Student: A phenylalanine juts from a helix at this site on the target, ATP phosphoribosyltransferase from Nocardia. Facing it is a 64-residue minibinder.

Target: MMRLALPKGRLAAGSARLLSLLGAPERWHERRYAFRHRQLPLEILLLKSSDIPHVVSDGGADFAVVGDEWLFERGGDLLPMTPLCWYHARICVLAPAAVADFFHLPPSSERQAWTVATPYPAIAVRGLSAFADVELRQVAGAVEAYPGRLTDLAVDCVETGATVRANNLTVVRELLHCDVRLVRARDADIDNEVARHIIAAVDACAVDSSCAYGGVSTFAGSAG

Starting binder: SLKERIEKREKEFNEFKEQLEYMIELNKREGNIEIAEKNKKILEESIKNTKEFIKRMIERYEKK

Backbone model:
Amino acid sequence: MMRLALPKGRLAAGSARLLSLLGAPERWHERRYAFRHRQLPLEILLLKSSDIPHVVSDGGADFAVVGDEWLFERGGDLLPMTPLCWYHARICVLAPAAVADFFHLPPSSERQAWTVATPYPAIAVRGLSAFADVELRQVAGAVEAYPGRLTDLAVDCVETGATVRANNLTVVRELLHCDVRLVRARDADIDNEVARHIIAAVDACAVDSSCAYGGVSTFAGSAG
Amino acid sequence: SLKERIEKREKEFNEFKEQLEYMIELNKREGNIEIAEKNKKILEESIKNTKEFIKRMIERYEKK
């Protein structure tokens, strides 16, 4: 039984399109975490993106779709494959707009560590290592509420910047540009008939037109 | 100590650099040139800034 892990949340529309190309449309609407394909010896797992790298590394799935930010953040014993171009996201350092000039890098001034709210502690520590000492506050969400209230900065995923601007924040540094890609377990059988179906469906999604930042027009729900 | 701070900084930066270099190379081979070039620019700026940051750490220590 081959297993494919697909992301929920921001990437839900892309996951649904991939399921349709695999001949399993409409399964997305059932609020299920796992289901079997009707005709292929294939099980589908619907997971949070943040869990996917470790699920694949632990042998829970043979293939998965996941954003580059989670591959960088979580790592794992897995192999990256075809980019899907569903979105172009940035992991960015955010500051309150009123004090953004104070936080422009590289600062020469203080030895005091900056406090940083983020769901991406590894990216933040590693990416900010060029600029500052940091003290992390790991948070799951609502990161935009923290700078200027509970922390100095945030590190978060930015697509259009609309949420950033709505919260009177500005991007003071970009740390990583991200795509979404297919990944596989190191021991996955890529010559299996089901594996070839998965790869073909992913290639069909990747060949769709705008694999750039504007991929919203193809997968509007996934651009979030 | 200063030596320990520099070593920690270099280790964290080298991890970032290695991850980013791997993804730049992968994206180039797969034809995802735009993302590869954007991450290459980030890497180049980060190398420069890390060198400058470490130089400033040493200068401040020597002035104490």
């Amino acid at each position: 039984m081959m297993r494919l892990a697909l992301p929920k949340g921001r990437l839900a529309a892309g996951s649904a399109r991939l399921l349709s190309l695999l001949g399993a449309p409409e399964r997305w609407h059932e609020r299920r975490y796992a289901f079997r394909h009707r005709q292929l010896p294939l099980e589908i797992l619907l997971l949070k993106s943040s869990d996917i790298p470790h699920v694949v590394s632990d042998g829970g799935a043979d293939f998965a779709v996941v954003g580059d930010e989670w591959l960088f953040e979580r790592g794992g014993d897995l192999l990256p494959m075809t980019p899907l171009c569903w979105y172009h996201a940035r992991i960015c350092v955010l500051a309150p707009a009123a004090v953004a000039d104070f936080f422009h890098l590289p600062p020469s001034s203080e030895r005091q560590a900056w406090t940083v709210a983020t769901p991406y502690p590894a990216i933040a520590v590693r990416g900010l290592s060029a600029f500052a000492d940091v003290e992390l506050r790991q948070v799951a969400g609502a990161v935009e509420a923290y700078p200027g209230r509970l922390t100095d900065l945030a590190v978060d995923c930015v697509e259009t910047g609309a949420t950033v601007r709505a919260n009177n924040l500005t991007v003071v540094r970009e740390l990583l540009h991200c795509d979404v890609r297919l990944v596989r377990a190191r021991d996955a059988d890529i010559d299996n008939e089901v594996a070839r179906h998965i790869i073909a469906a992913v290639d069909a999604c990747a060949v769709d037109s705008s694999c750039a930042y504007g991929g919203v027009s193809t997968f509007a729900g996934s651009a979030g | 100590s200063l030596k320990e701070r520099i070593e920690k900084r270099e280790k964290e930066f080298n991890e970032f650099k290695e991850q980013l270099e791997y993804m730049i190379e992968l994206n180039k081979r797969e034809g995802n040139i735009e993302i590869a070039e954007k991450n290459k620019k980030i890497l180049e700026e980060s190398i420069k800034n890390t060198k400058e940051f470490i130089k400033r750490m040493i200068e401040r220590y020597e002035k104490k």

How is each swap in the binder judged?

Tutor: Against the current lead, the best design so far. Structures and outcomes alike are computed, with no assay behind them.

Student: Take threonine in place of Arg9 and phenylalanine in place of Tyr22, on the first helix. Arg9 pairs with target Asp133 and hydrogen-bonds to the backbone of Ser129 and Ala132, while Tyr22 touches target Pro80. Which way does binding move?

Tutor: Sharply downward, in the prediction, with no reliable placement on the target. Losing the arginine's polar contacts may be responsible, but neither swap is isolated.

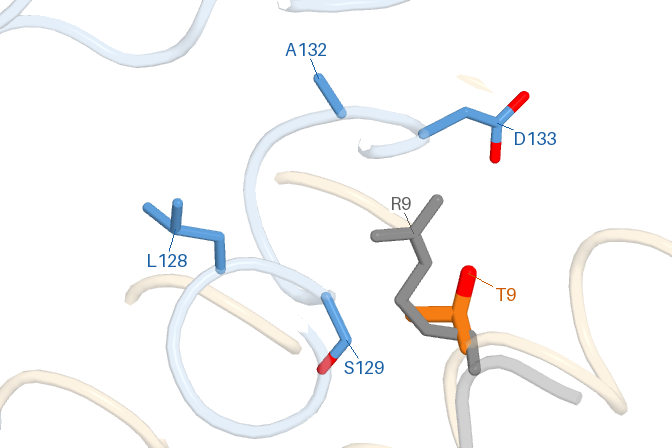
Threonine (orange) in place of Arg9 (gray), with target Ser129, Ala132 and Asp133 (blue). Each close-up shows one of several predicted models, with close polar atoms joined by dashes; the text counts only contacts that most of the models share.

Student: Is binding lower or higher with aspartate in place of Asn27, leucine in place of Glu45 and isoleucine in place of Arg56? The originals respectively hydrogen-bond to target Arg181, graze Arg173 and touch Ser108.

Tutor: Predicted binding is much lower. The binder sits elsewhere, with Asp27 pairing with target Arg126, Leu45 on target Leu79, and Ile56 against target Ile190, Arg196 and Ile199. The added hydrophobic surface may favor a competing arrangement.

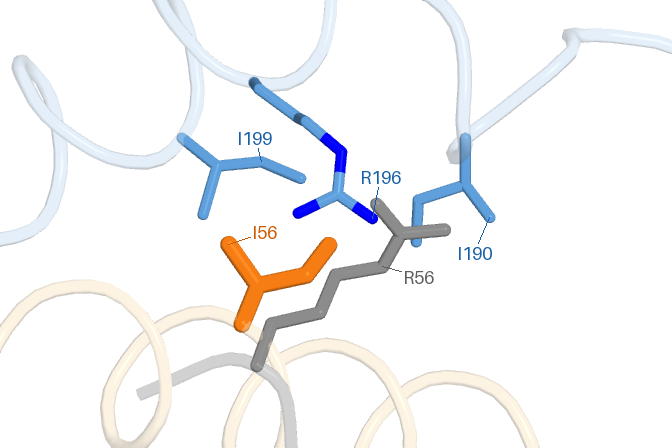
Isoleucine in place of Arg56 by target Ile190, Arg196 and Ile199, with the old binder overlaid on the new pose.

Student: Do phenylalanine in place of Glu12, which touches target Val125, and glutamate in place of Lys64, at the free end, do anything?

Tutor: Not really; the step is predicted to be neutral. Phe12 reaches target Val125 and Arg126 without evident benefit, and Glu64 finds no partner.

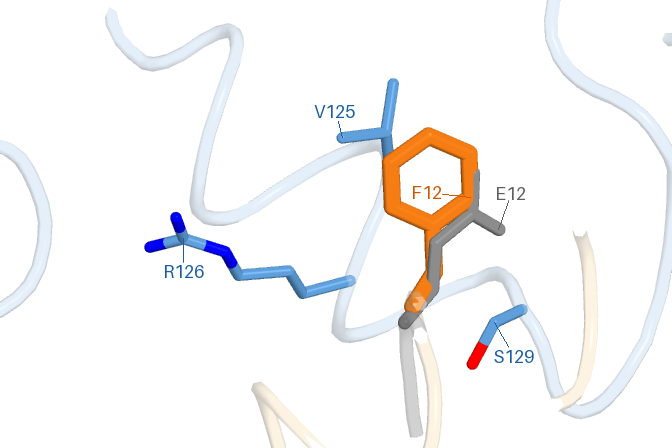
Phenylalanine in place of Glu12, with target Val125, Arg126 and Ser129.

Student: On the second helix, Lys38 lies against target His88 and His177. Where does binding go with glutamate in place of Lys38?

Tutor: The prediction falls steeply, leaving no dependable pose. A negative charge may be unwelcome near target Asp179.

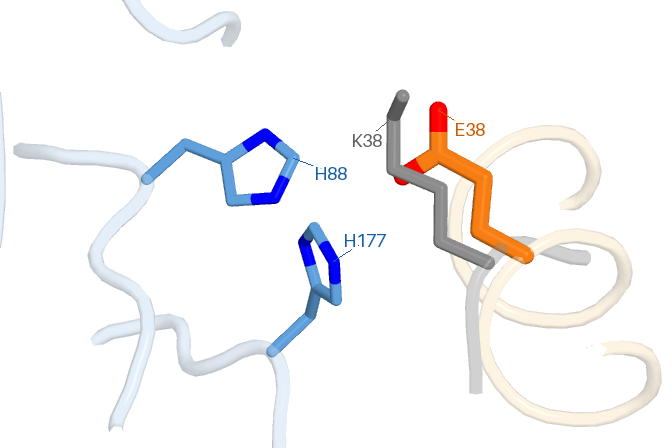
Glutamate in place of Lys38, overlaid on the earlier pose, with target His88 and His177.

Student: Arg5 forms a salt bridge with target Asp133. Is binding lower or higher with lysine in place of Arg5?

Tutor: Lower, as modelled. Lys5 keeps the charge but makes no lasting contact, perhaps because it lacks arginine's reach and broad hydrogen-bonding tip.

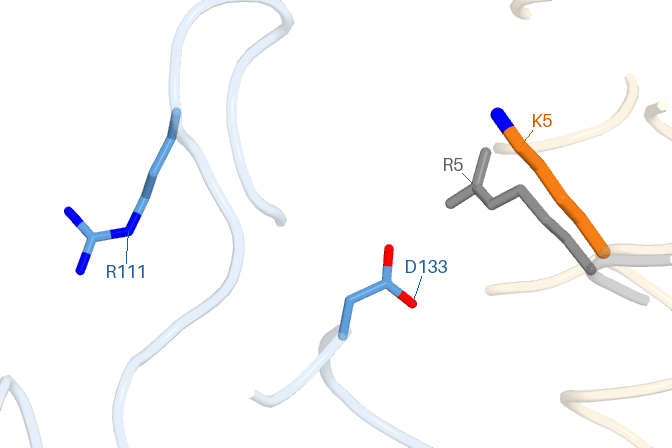
Lysine in place of Arg5, with target Arg111 and Asp133.

Student: Ile42 rests on a target strand, along Glu174, Leu175 and Leu176. Does tyrosine in place of Ile42 matter?

Tutor: Yes, it greatly weakens predicted binding. In a different pose, Tyr42 hydrogen-bonds to target Asp68 and Arg181 and touches Phe72 and His177. The ring probably cannot fit where isoleucine sits.

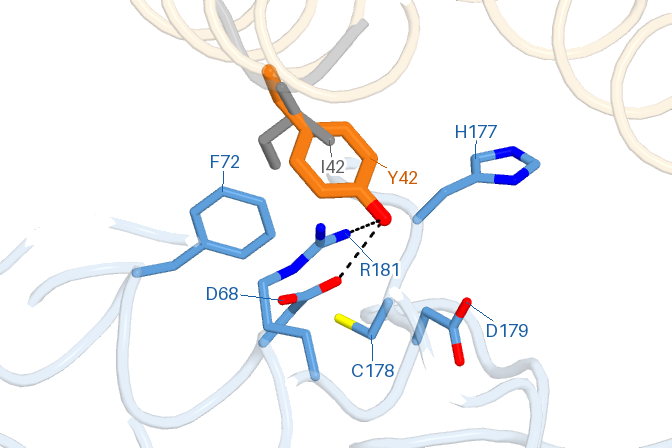
Tyrosine in place of Ile42 by target Asp68, Phe72 and Arg181, with the old binder overlaid on the new pose.

Student: Glu34 has no steady partner. Which way does leucine in place of Glu34 move binding?

Tutor: Nowhere; the prediction stays flat. Leu34 meets target Tyr213, while binder Glu30 loses its salt bridge to target Arg181, so the effects may cancel. The starting design remains the current lead.

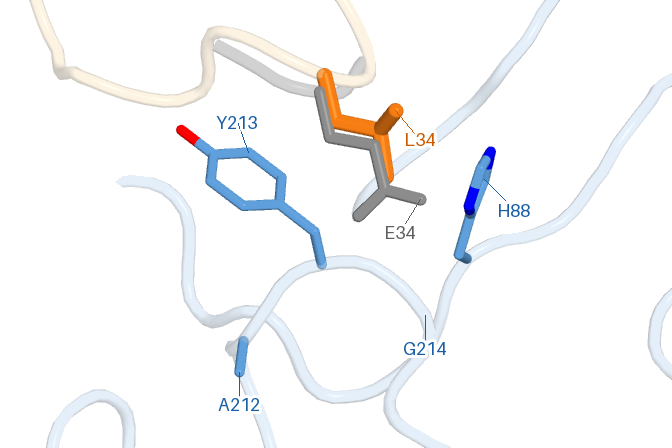
Leucine in place of Glu34, with target His88 and Tyr213.

Student: Met23 touches target Asp68. Is binding lower or higher with phenylalanine in place of Met23?

Tutor: Higher, by prediction, and this becomes the current lead. Phe23 keeps target Asp68 and adds Leu71 and Phe72. Its broad, rigid ring likely covers that hydrophobic helix face better than methionine does.

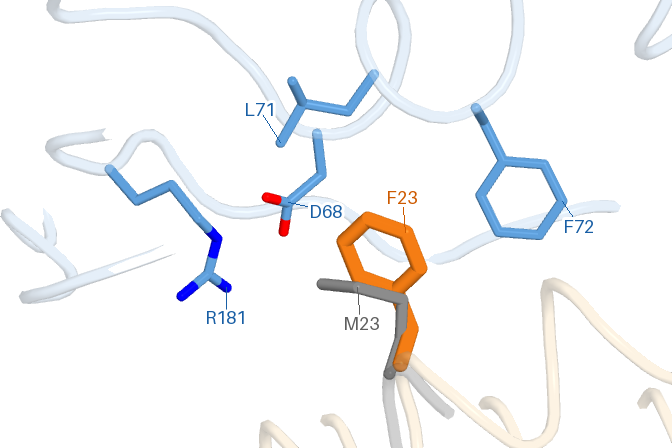
Phenylalanine in place of Met23, with target Asp68, Leu71 and Phe72.

Student: Does isoleucine in place of Glu12, beside target Val125, change anything?

Tutor: Yes, expected binding is far weaker. The binder relocates, putting Ile12 against target His88 and Cys211. Phenylalanine is tolerated here in an earlier step, so lost charge alone is an unlikely cause. Isoleucine's branching near the backbone may suit this helical position poorly.

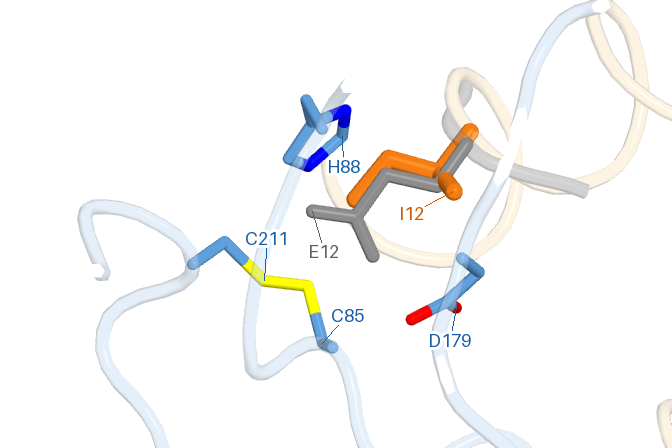
Isoleucine in place of Glu12 by target His88 and Cys211, with the old binder overlaid on the new pose.

Student: Consider methionine in place of Gln19 and leucine in place of Phe23. Gln19 hydrogen-bonds to target Arg126 and the Phe72 backbone, and Phe23 covers target Asp68, Leu71 and Phe72. Where does binding go?

Tutor: It stays level in the prediction, so the current lead keeps Gln19 and Phe23. Both new residues touch target Phe72, and Leu23 also reaches target Leu176. Fresh hydrophobic contact may offset the lost hydrogen bonds.

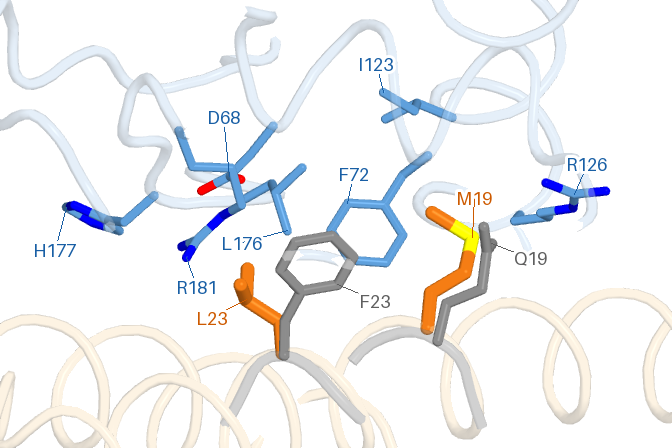
Leucine in place of Phe23 and methionine in place of Gln19, with target Phe72, Arg126 and Leu176.

Student: What about leucine in place of Arg9, proline in place of Glu15 and tyrosine in place of Phe53? Arg9 pairs with target Asp133 and Glu15 with target Arg126, while Phe53 lies on target Phe131 and Ala132. Lower or higher?

Tutor: Far lower, as computed, with no convincing complex. Two salt bridges become impossible and proline tends to disrupt helices, though the blame cannot be apportioned.

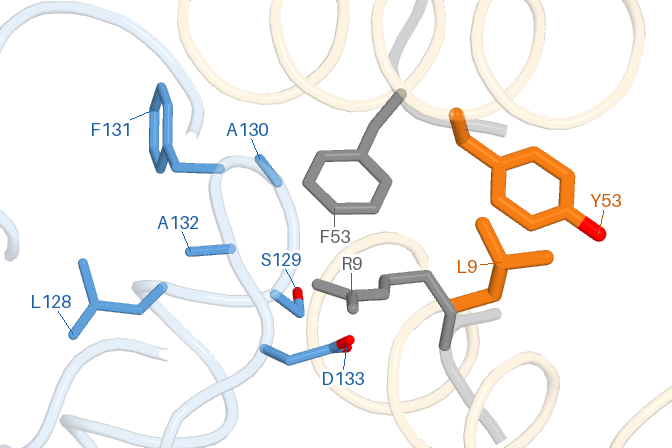
Tyrosine in place of Phe53 and leucine in place of Arg9, overlaid on the earlier pose, with target Phe131, Ala132 and Asp133.

Student: Do tyrosine in place of Phe23, alanine in place of Ile35 and methionine in place of Ile42 affect binding? On the target, the originals respectively cover the Phe72 patch, His88 with His177, and Glu174 with Leu175.

Tutor: Yes, modelled binding weakens greatly, and the binder slides. Tyr23 hydrogen-bonds to target Asp68 and Arg181 but leaves Leu71 and Phe72. Ala35 only brushes target His177, and Met42 touches target Glu174 and Leu176. New hydrogen bonds apparently cannot repay the lost packing.

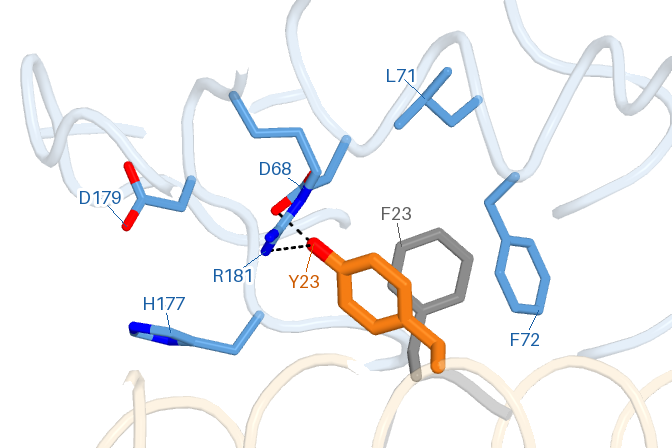
Tyrosine in place of Phe23, with target Asp68, Phe72 and Arg181.

Student: Take aspartate in place of Leu20, methionine in place of Leu26 and threonine in place of Ile42. Leu20 touches target Phe72, Leu26 target Pro80 and Arg181, and Ile42 target Glu174 and Leu175. Which way does binding move?

Tutor: Steeply downward in the prediction, which cannot place the binder with confidence. Charged or polar groups are probably costly at these hydrophobic contacts, though no swap is tested alone.

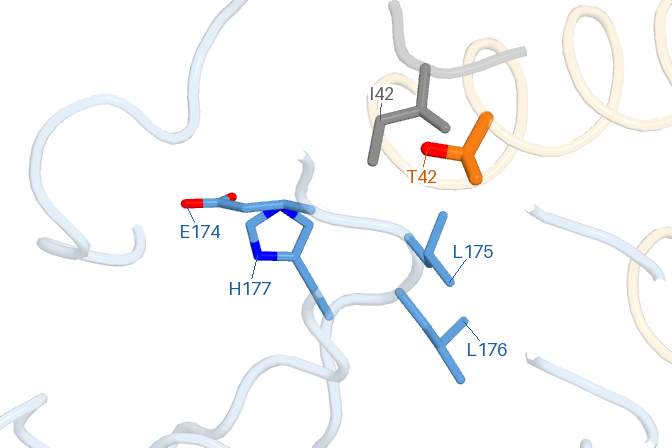
Threonine in place of Ile42, with target Glu174, Leu175 and Leu176.

Student: Is binding lower or higher with histidine in place of Arg5 and arginine in place of Phe53? Arg5 pairs with target Asp133, and Phe53 rests on target Phe131 and Ala132.

Tutor: Predicted binding is higher, and both swaps join the current lead. His5 hydrogen-bonds to target Asp133. Arg53 keeps the old packing, pairs with that aspartate and bonds to the target's Ser129 backbone, while binder Arg9 gives up its backbone bonds. Arginine may serve with both its long stem and its charged tip, but the gain belongs to the pair.

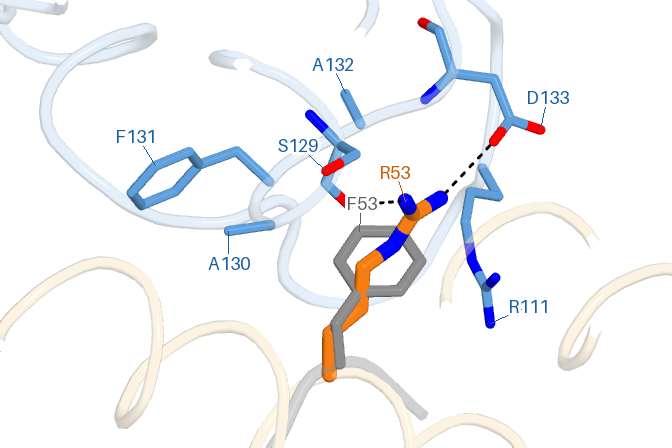
Arginine in place of Phe53, with target Ser129, Phe131, Ala132 and Asp133.

Student: Does anything happen with leucine in place of Glu15, partner of target Arg126, and proline in place of Leu20, neighbor of target Phe72?

Tutor: Yes, computed binding is much weaker, and no trustworthy pose emerges. Proline may distort the first helix, compounding the loss of the salt bridge.

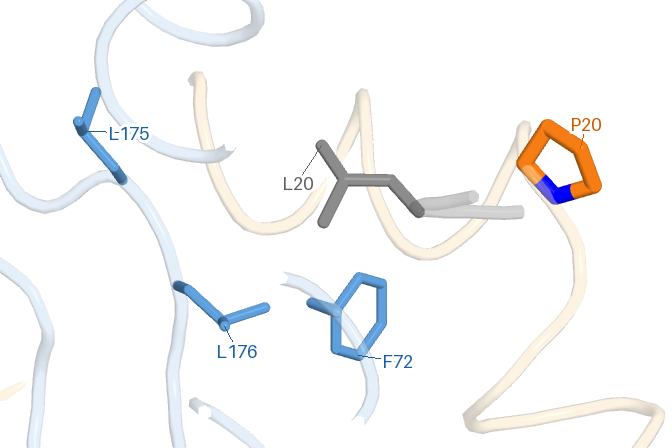
Proline in place of Leu20, with target Phe72, Leu175 and Leu176.

Student: Consider glycine in place of Gln19, aspartate in place of Glu34 and lysine in place of Ile35. Gln19 bonds to target Phe72 and Arg126, Glu34 now touches target Tyr213, and Ile35 meets target His88, His177 and Asp179. Where does binding go?

Tutor: Upward, by prediction, and all three enter the current lead. Lys35 stays against target His177, pairs with Asp179 and bonds to the Cys178 backbone. Gly19 scarcely reaches target Phe72 and Asp34 has no stable partner, but binder Phe16 and Phe23 gain target Leu175 and Leu176, respectively. The charge pairing and a closer fit could both contribute.

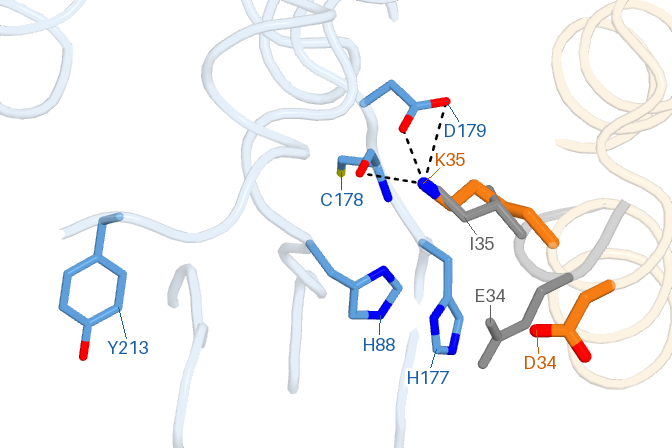
Lysine in place of Ile35 and aspartate in place of Glu34, with target His177, Cys178, Asp179 and Tyr213.

Student: Is binding lower or higher with tyrosine in place of Asn39 and tyrosine in place of Arg53? Asn39 bonds to the target's His177 backbone, and Arg53 to target Ser129 and Asp133.

Tutor: Much lower, as modelled. Tyr39 keeps the backbone bond. Tyr53 touches target Pro107, Ala130 and Phe131 without arginine's polar links, and binder His5 lets go of target Asp133. Losses around that aspartate are a plausible cause, though the bulk of Tyr39 may also matter.

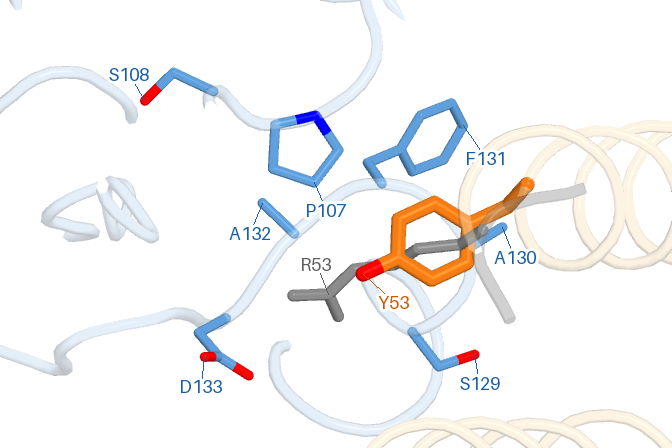
Tyrosine in place of Arg53, with target Pro107, Ala130, Phe131 and Asp133.

Student: Which design comes out best?

Tutor: The one carrying His5, Gly19, Phe23, Asp34, Lys35 and Arg53. It is predicted to bind far better than the start, with a confidently modelled interface.

Final binder: SLKEHIEKREKEFNEFKEGLEYFIELNKREGNIDKAEKNKKILEESIKNTKERIKRMIERYEKK

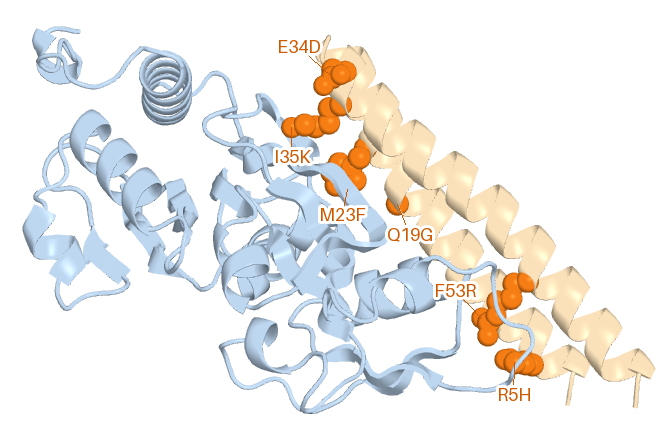
The final complex, with the target pale blue, the binder pale orange and side chains that differ from the start as orange spheres.

Student: So what does this target want from a binder?

Tutor: The predictions favor a hydrophobic center. Binder Phe23, supported by Phe16, covers the target around Leu71, Phe72, Leu175 and Leu176, and leucine also serves at position 23 when accompanied by Met19. Binder Ile42 fits the target strand from Glu174 to Leu176, and every step replacing it fares badly.

Around that center, they favor complementary charges: binder Arg9 and Arg53 at target Asp133, with a hydrogen-bonding partner at position 5, binder Lys35 at target Asp179, and binder Glu15 at target Arg126. Binder Lys38 and Asn39 hold target His177. Several of these preferences rest on combined swaps and are less certain.

In the binder, the predictions argue against glutamate at 38, tyrosine at 42, isoleucine at 12 and lysine at 5, and probably against prolines in the first helix or polar groups in the hydrophobic center.